Tuning a nanobody against a DUF1801 protein

The target is a DUF1801 domain-containing protein from Pseudomonadota, possibly one domain of it: MTAPGVDALLRSVADGKLRQDCYFLVKLMQNVVGEPARVCGDSVLGFGSRPGRAAGAEGDFRLGFAPRRNEITLYLGGGLEGLETIVARLGKYRAGKACLHLKGLDGINPTVLQQLLVEANARARAG

The starting nanobody is: QVQLQESGGGLVQAGGSLRLSCAASGNTEFIYMMGWYRQAPGKEREFVAAIDLLGTTNYADSVKGRFTISRDNAKNTVYLQMNSLKPEDTAVYYCASNRGRYWGQGTQVTVSS

In silico complex, binder last:
Amino acid sequence: MTAPGVDALLRSVADGKLRQDCYFLVKLMQNVVGEPARVCGDSVLGFGSRPGRAAGAEGDFRLGFAPRRNEITLYLGGGLEGLETIVARLGKYRAGKACLHLKGLDGINPTVLQQLLVEANARARAG
Amino acid sequence: QVQLQESGGGLVQAGGSLRLSCAASGNTEFIYMMGWYRQAPGKEREFVAAIDLLGTTNYADSVKGRFTISRDNAKNTVYLQMNSLKPEDTAVYYCASNRGRYWGQGTQVTVSS
């Protein structure tokens, strides 16, 4: 069962296919991190906590994502440095400074996505 | 490109059972979820059941407790075990990947009283 704030954010995603992708991504990140989603700020679903960050602070999480109107923005707490080889195999994405923008998950290899999240979580946890 | 092939439909008496299969082929590495939808004559296509790559299952309330979705170890085939079938389960059943990104051609299930 999803926490009420998390469910409210997910229900707000108008596109049904994107919303279902987001529900799956919640399950995947929870599986990788071992902790449930929480709402960070107004629009980010965050998982885990980072060393040296106050609990609940913006950017506290190790992994997160934000559903947008027609895409999903992935946030990797340790950034993209050192992950380039995995990201290159991910599928269709647009890279930002410390984030990846996806047009949903249909163009994404979910096994590679899982590998990316596992490594990103480990890196964010260590540092 | 993903191709989905359903099988196992047919005619069955109320209270009986059927097992549907859906085999996926093509670029299956992009599939994170497979499931079943159904469409009765004159009605909208409706969700029945789904299973994701983590093994999590979801069911429509109307089939919960009677239908079971499962995944073969081969990872490219899902099954829908349909027990305690009722006439209102009569429909064309469609396999779908990633909640309808790809659809099968459908298989007819007819439950007689």

The site combines a helical face (Lys17, Gln20, Asp21, Phe24, Lys27, Leu28) with a loop running from Leu105 to Asn109, followed by helical Pro110 and Gln114. Numbering is sequential along each chain, with no antibody scheme. Every structure and outcome here comes from computation rather than an assay. Each trial alters the working design, meaning the best so far.

The first trial pairs Y32N in CDR1 with R99T in CDR3, and the variant should bind far less tightly than the starting design. Tyr32 hydrogen-bonds to the target's Asp21 and packs against its Phe24, Leu105 and Pro110, while Arg99 lies against its Gln20. With both shortened, no reliable pose emerges, and their effects cannot be separated.

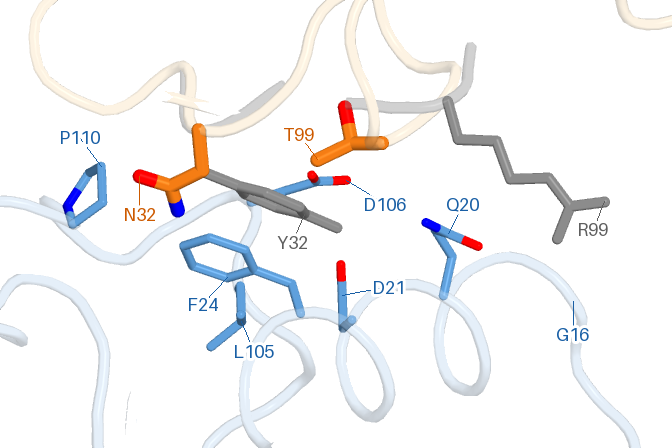
Y32N and R99T overlaid on the earlier pose near the target's Gln20, Asp21 and Phe24, with old side chains gray, new ones orange and target residues blue. Dashes in these pictures mark polar contacts in a single prediction; the text follows the consensus of the predictions, so the two can differ.

Between the working design and N98K, the prediction strongly favors the working design. Asn98 in CDR3 only grazes the target's Asp106. Lysine might seem a natural partner for that acid, but the variant cannot be placed with confidence, leaving no contacts to explain why.

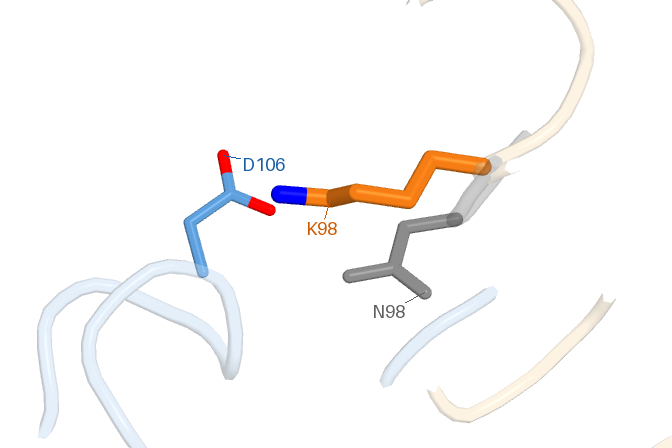
N98K beside the target's Asp106.

L53I, in CDR2, improves predicted binding and enters the working design. Both side chains rest on the target's Phe24 and Pro110. Isoleucine branches closer to the backbone and may fit this hydrophobic patch more snugly, though the partners are unchanged.

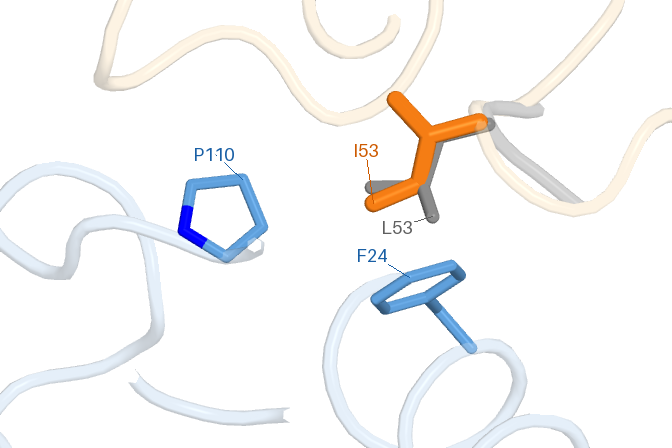
L53I with the target's Phe24 and Pro110.

The E29H variant should bind less tightly than the working design. Glu29 in CDR1 skims the target's Ile108, Asn109 and Pro110, and histidine skims just the latter two. Elsewhere, the binder's Tyr32 and Leu54 lose packing on the target's Asp21 and Phe24, respectively, which may outweigh new contacts with its Asn31 and Lys17.

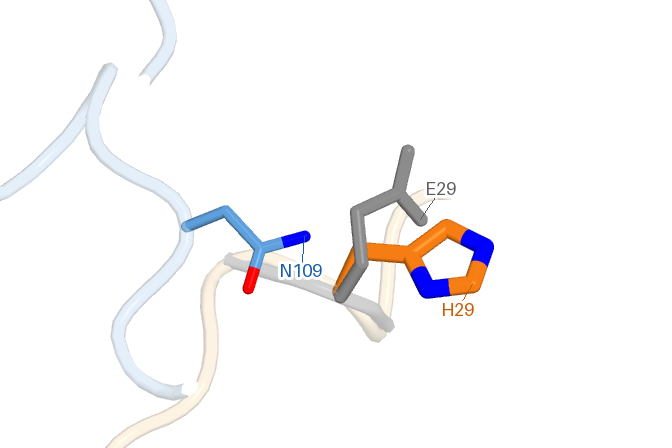
E29H near the target's Asn109.

Against N98I, the working design is the better predicted binder. Isoleucine brushes the target's Gln20 instead of Asp106, and the binder's Arg99 leaves Gln20 to form salt bridges with the target's Asp21 and Asp106. Those new charge pairs evidently do not compensate for replacing the small, polar asparagine.

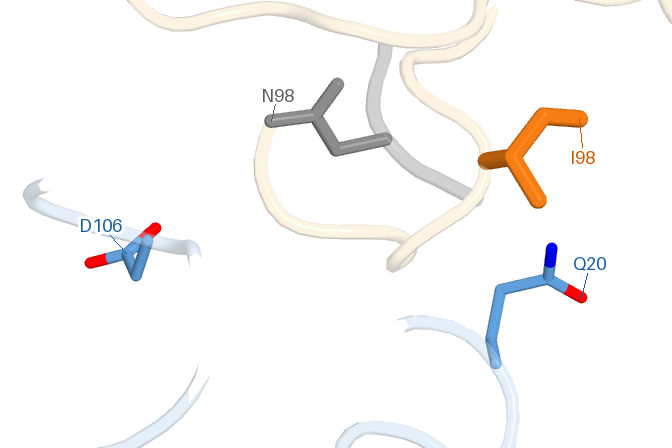
N98I with the target's Gln20 and Asp106.

Combining Y32R and R99M sharply reduces predicted binding. Arg32 keeps much of the tyrosine's packing and forms salt bridges with the target's Asp21 and Asp106, but it also brings positive charge close to the target's Lys17. Met99 still meets the target's Gln20, while the binder's Leu54 loses Phe24. Repulsion is a plausible cause, although methionine could contribute.

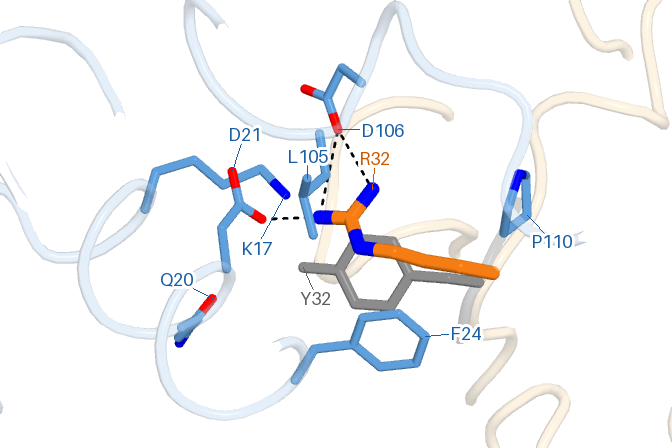
Y32R among the target's Lys17, Asp21, Phe24 and Asp106.

The R101S variant should bind more tightly, and it becomes the working design. Arg101 in CDR3 forms a salt bridge with the target's Asp106. Serine instead hydrogen-bonds to both Asp106 and the target's Lys17, and the binder's Asn98 gains its own hydrogen bond to Asp106. A small hydroxyl group, able to donate and accept, seems well suited to this mix of charges.

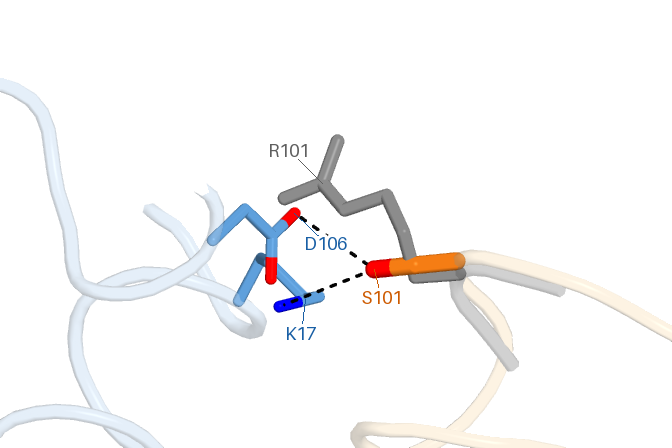
R101S with the target's Lys17 and Asp106.

Between E29S and the working design, the prediction favors the working design. Serine makes the same glancing contacts as glutamate with the target's Ile108, Asn109 and Pro110, so these do not explain the difference.

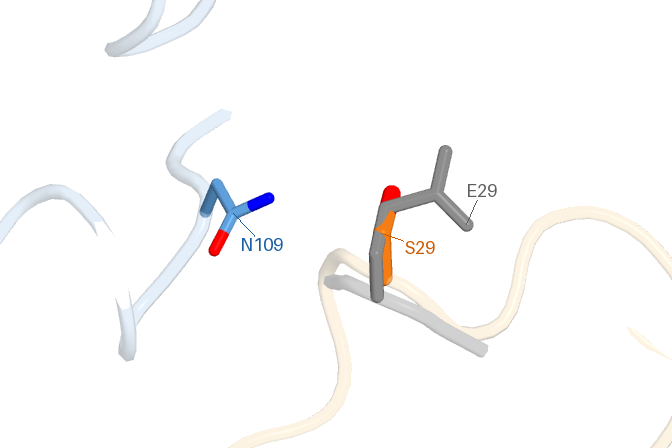
E29S near the target's Asn109.

D52V causes a large drop in predicted binding. Asp52 in CDR2 packs against the target's Phe24, which might suggest room for something hydrophobic, yet valine yields no dependable pose. The carboxylate may be needed to complement the target's nearby Lys27 or to hold CDR2 in shape.

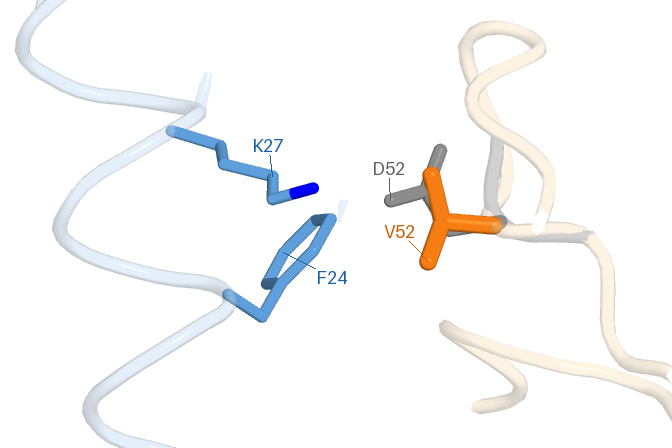
D52V overlaid on the earlier pose, with the target's Phe24 and Lys27.

The variant carrying E29L and T56E should bind less tightly than the working design. Leu29 makes only faint contact with the target's Asn109 and Pro110. In CDR2, Thr56 hardly reaches the target's Lys27, whereas Glu56 packs against it and forms a salt bridge. Since replacing Glu29 alone has already proved unfavorable, Glu56 is not necessarily at fault.

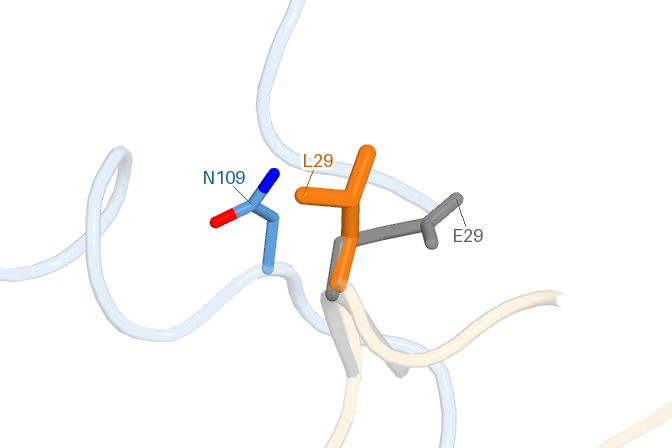
E29L near the target's Asn109.

Set against the working design, T56S with N58D is the better predicted binder, and both CDR2 substitutions are kept. Ser56 turns a marginal contact with the target's Lys27 into packing and a hydrogen bond. Neither Asn58 nor Asp58 touches the target consistently, though the added negative charge might favor that lysine from a distance. The gain belongs to the pair.

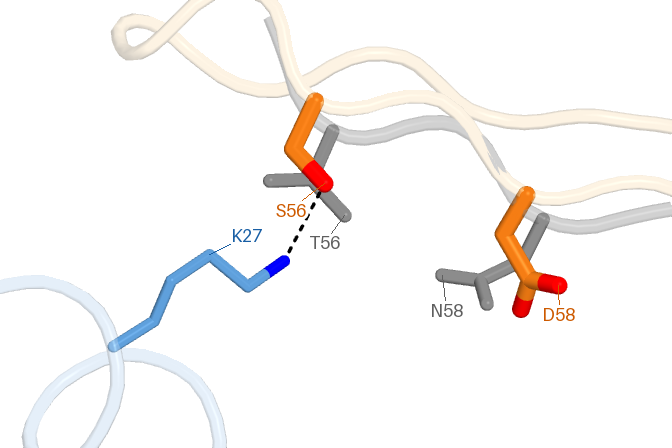
T56S and N58D with the target's Lys27.

F30E lowers predicted binding substantially. Phe30 in CDR1 lies against the target's Gly107, Ile108 and Asn109, while glutamate only skirts this loop. A broad ring probably covers the surface in a way that a flexible, charged side chain cannot.

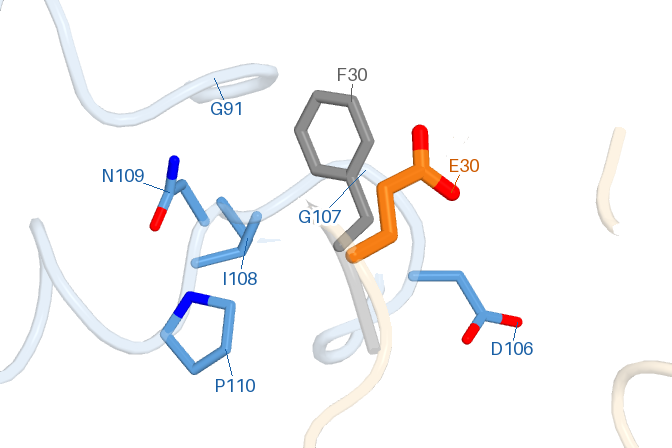
F30E beside the target's loop from Asp106 to Pro110.

The S101W variant should bind far less tightly than the working design. Tryptophan packs against the target's Lys17 and Asp106 but gives up serine's hydrogen bond to Asp106. Together with the arginine result, this suggests that bulk is unwelcome between these charged groups.

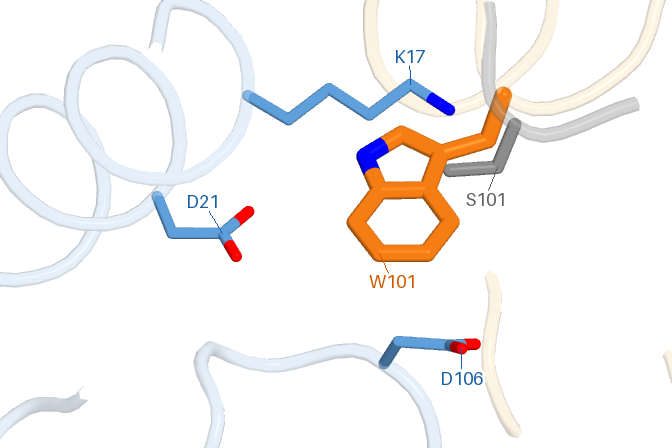
S101W among the target's Lys17, Asp21 and Asp106.

Compared with Y32P plus N98Q, the working design is predicted to bind much better. Proline removes the ring and hydroxyl that engage the target's Phe24 and Asp21, and it constrains the backbone. Glutamine lengthens a side chain that already hydrogen-bonds to the target's Asp106. No trustworthy pose results, and either change could be responsible.

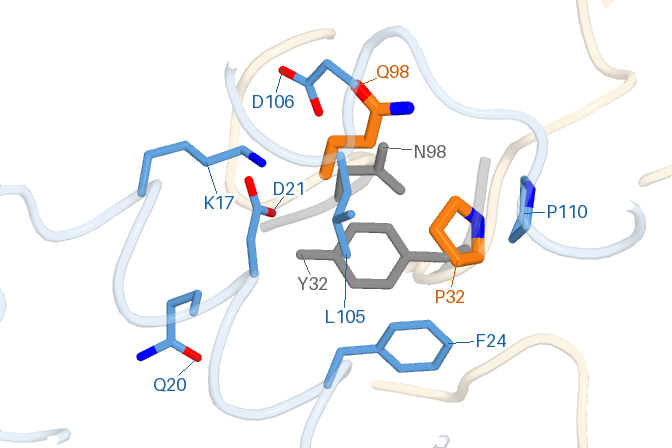
Y32P and N98Q overlaid on the earlier pose near the target's Asp21, Phe24 and Asp106.

L54I leaves predicted binding about the same, so the working design keeps leucine. Leu54 in CDR2 packs against the target's Phe24, Lys27 and Leu28. Isoleucine holds the latter two and trades Phe24 for the target's Asn31, apparently an even exchange.

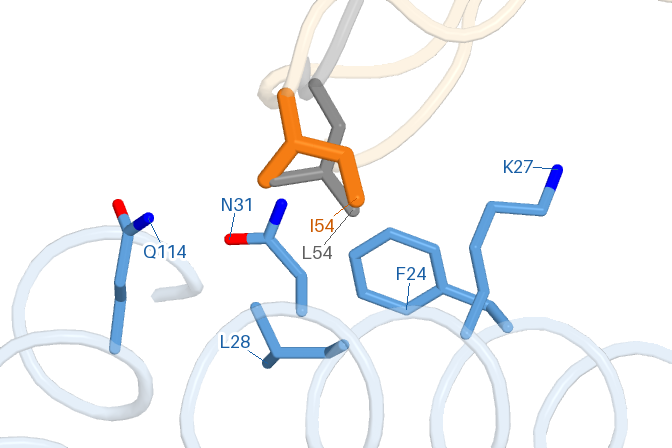
L54I with the target's Phe24, Lys27, Leu28 and Asn31.

The Y32L variant should bind much less tightly than the working design. Leucine still reaches the target's Phe24 and Pro110, but loses Leu105 and all contact with Asp21, including the hydrogen bond. This single substitution indicates that position 32 needs more than a hydrophobic side chain.

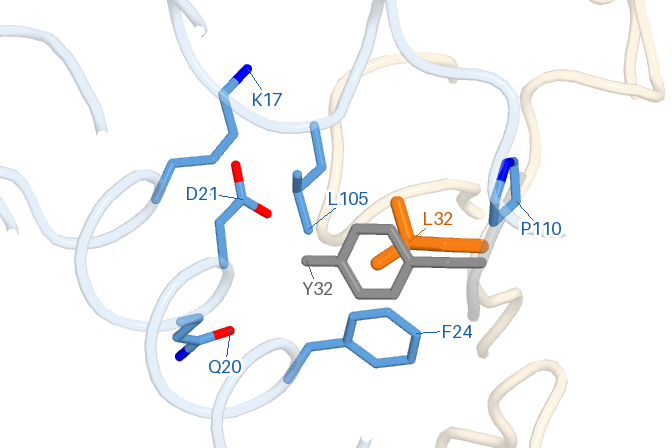
Y32L among the target's Asp21, Phe24, Leu105 and Pro110.

Between the working design and F30Y plus Y32F, the better predicted binder is the working design. The pair effectively moves a hydroxyl from one ring to the other. Tyr30 keeps the same partners on the target's loop, while Phe32 retains the hydrophobic contacts but loses the target's Asp21. That missing hydrogen bond is the likeliest cost, though it is not tested alone.

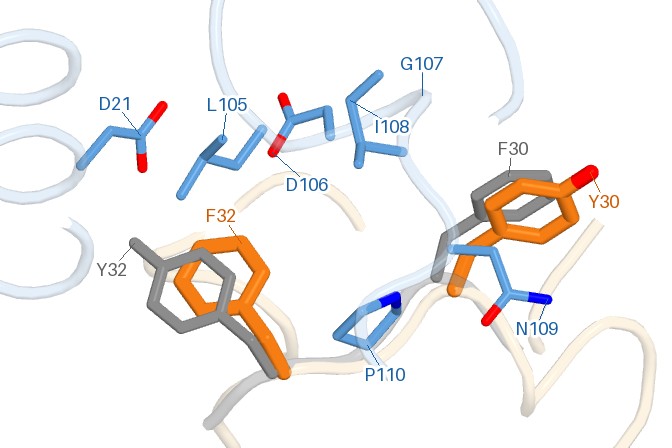
F30Y and Y32F with the target's Asp21 and its residues from Leu105 to Pro110.

Together, F30V and R99H reduce predicted binding. His99 packs against the target's Gln20 as arginine does, but Val30 replaces the ring's packing with light touches on the target's Asp106, Ile108 and Pro110. Lost coverage of the loop would fit the F30E result, although histidine may share the blame.

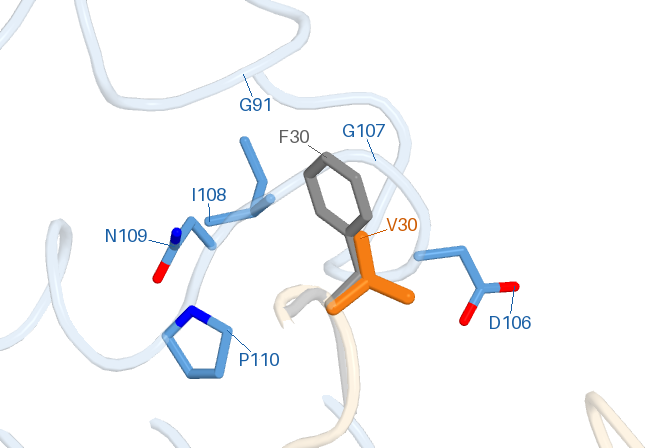
F30V beside the target's loop from Asp106 to Pro110.

The best design overall carries L53I, T56S, N58D and R101S. It has a confidently modelled interface and is predicted to bind far better than the start: QVQLQESGGGLVQAGGSLRLSCAASGNTEFIYMMGWYRQAPGKEREFVAAIDILGSTDYADSVKGRFTISRDNAKNTVYLQMNSLKPEDTAVYYCASNRGSYWGQGTQVTVSS

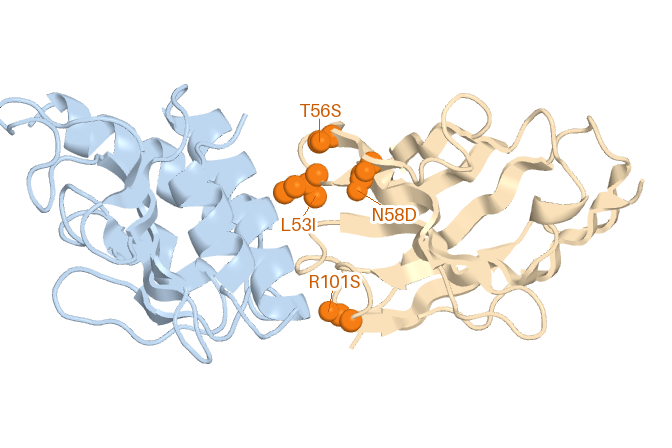
The final complex, with the target pale blue, the binder pale orange and the substituted side chains as orange spheres.

For this target, the predictions favor two aromatic anchors in CDR1. Tyr32 spans the target's Phe24, Leu105 and Pro110 while hydrogen-bonding to Asp21, and Phe30 covers the target's Gly107 to Asn109. In CDR2, they favor isoleucine at 53 and leucine or isoleucine at 54 against the hydrophobic patch around the target's Phe24. The target's Lys27 is best met by polar partners: Asp52, which forms a salt bridge with it in the final model, and Ser56, introduced alongside Asp58. In CDR3, the small hydrogen-bonding Asn98 and Ser101 suit the target's Asp106, while Arg99 rests on its Gln20.

The predictions argue against removing either aromatic ring, making positions 52 or 98 hydrophobic, lengthening 98 or putting bulk at 101. They also favor keeping Glu29, for reasons its sparse contacts do not reveal. An extra salt bridge is no guarantee of progress, since several variants gain one and are still predicted to bind more weakly.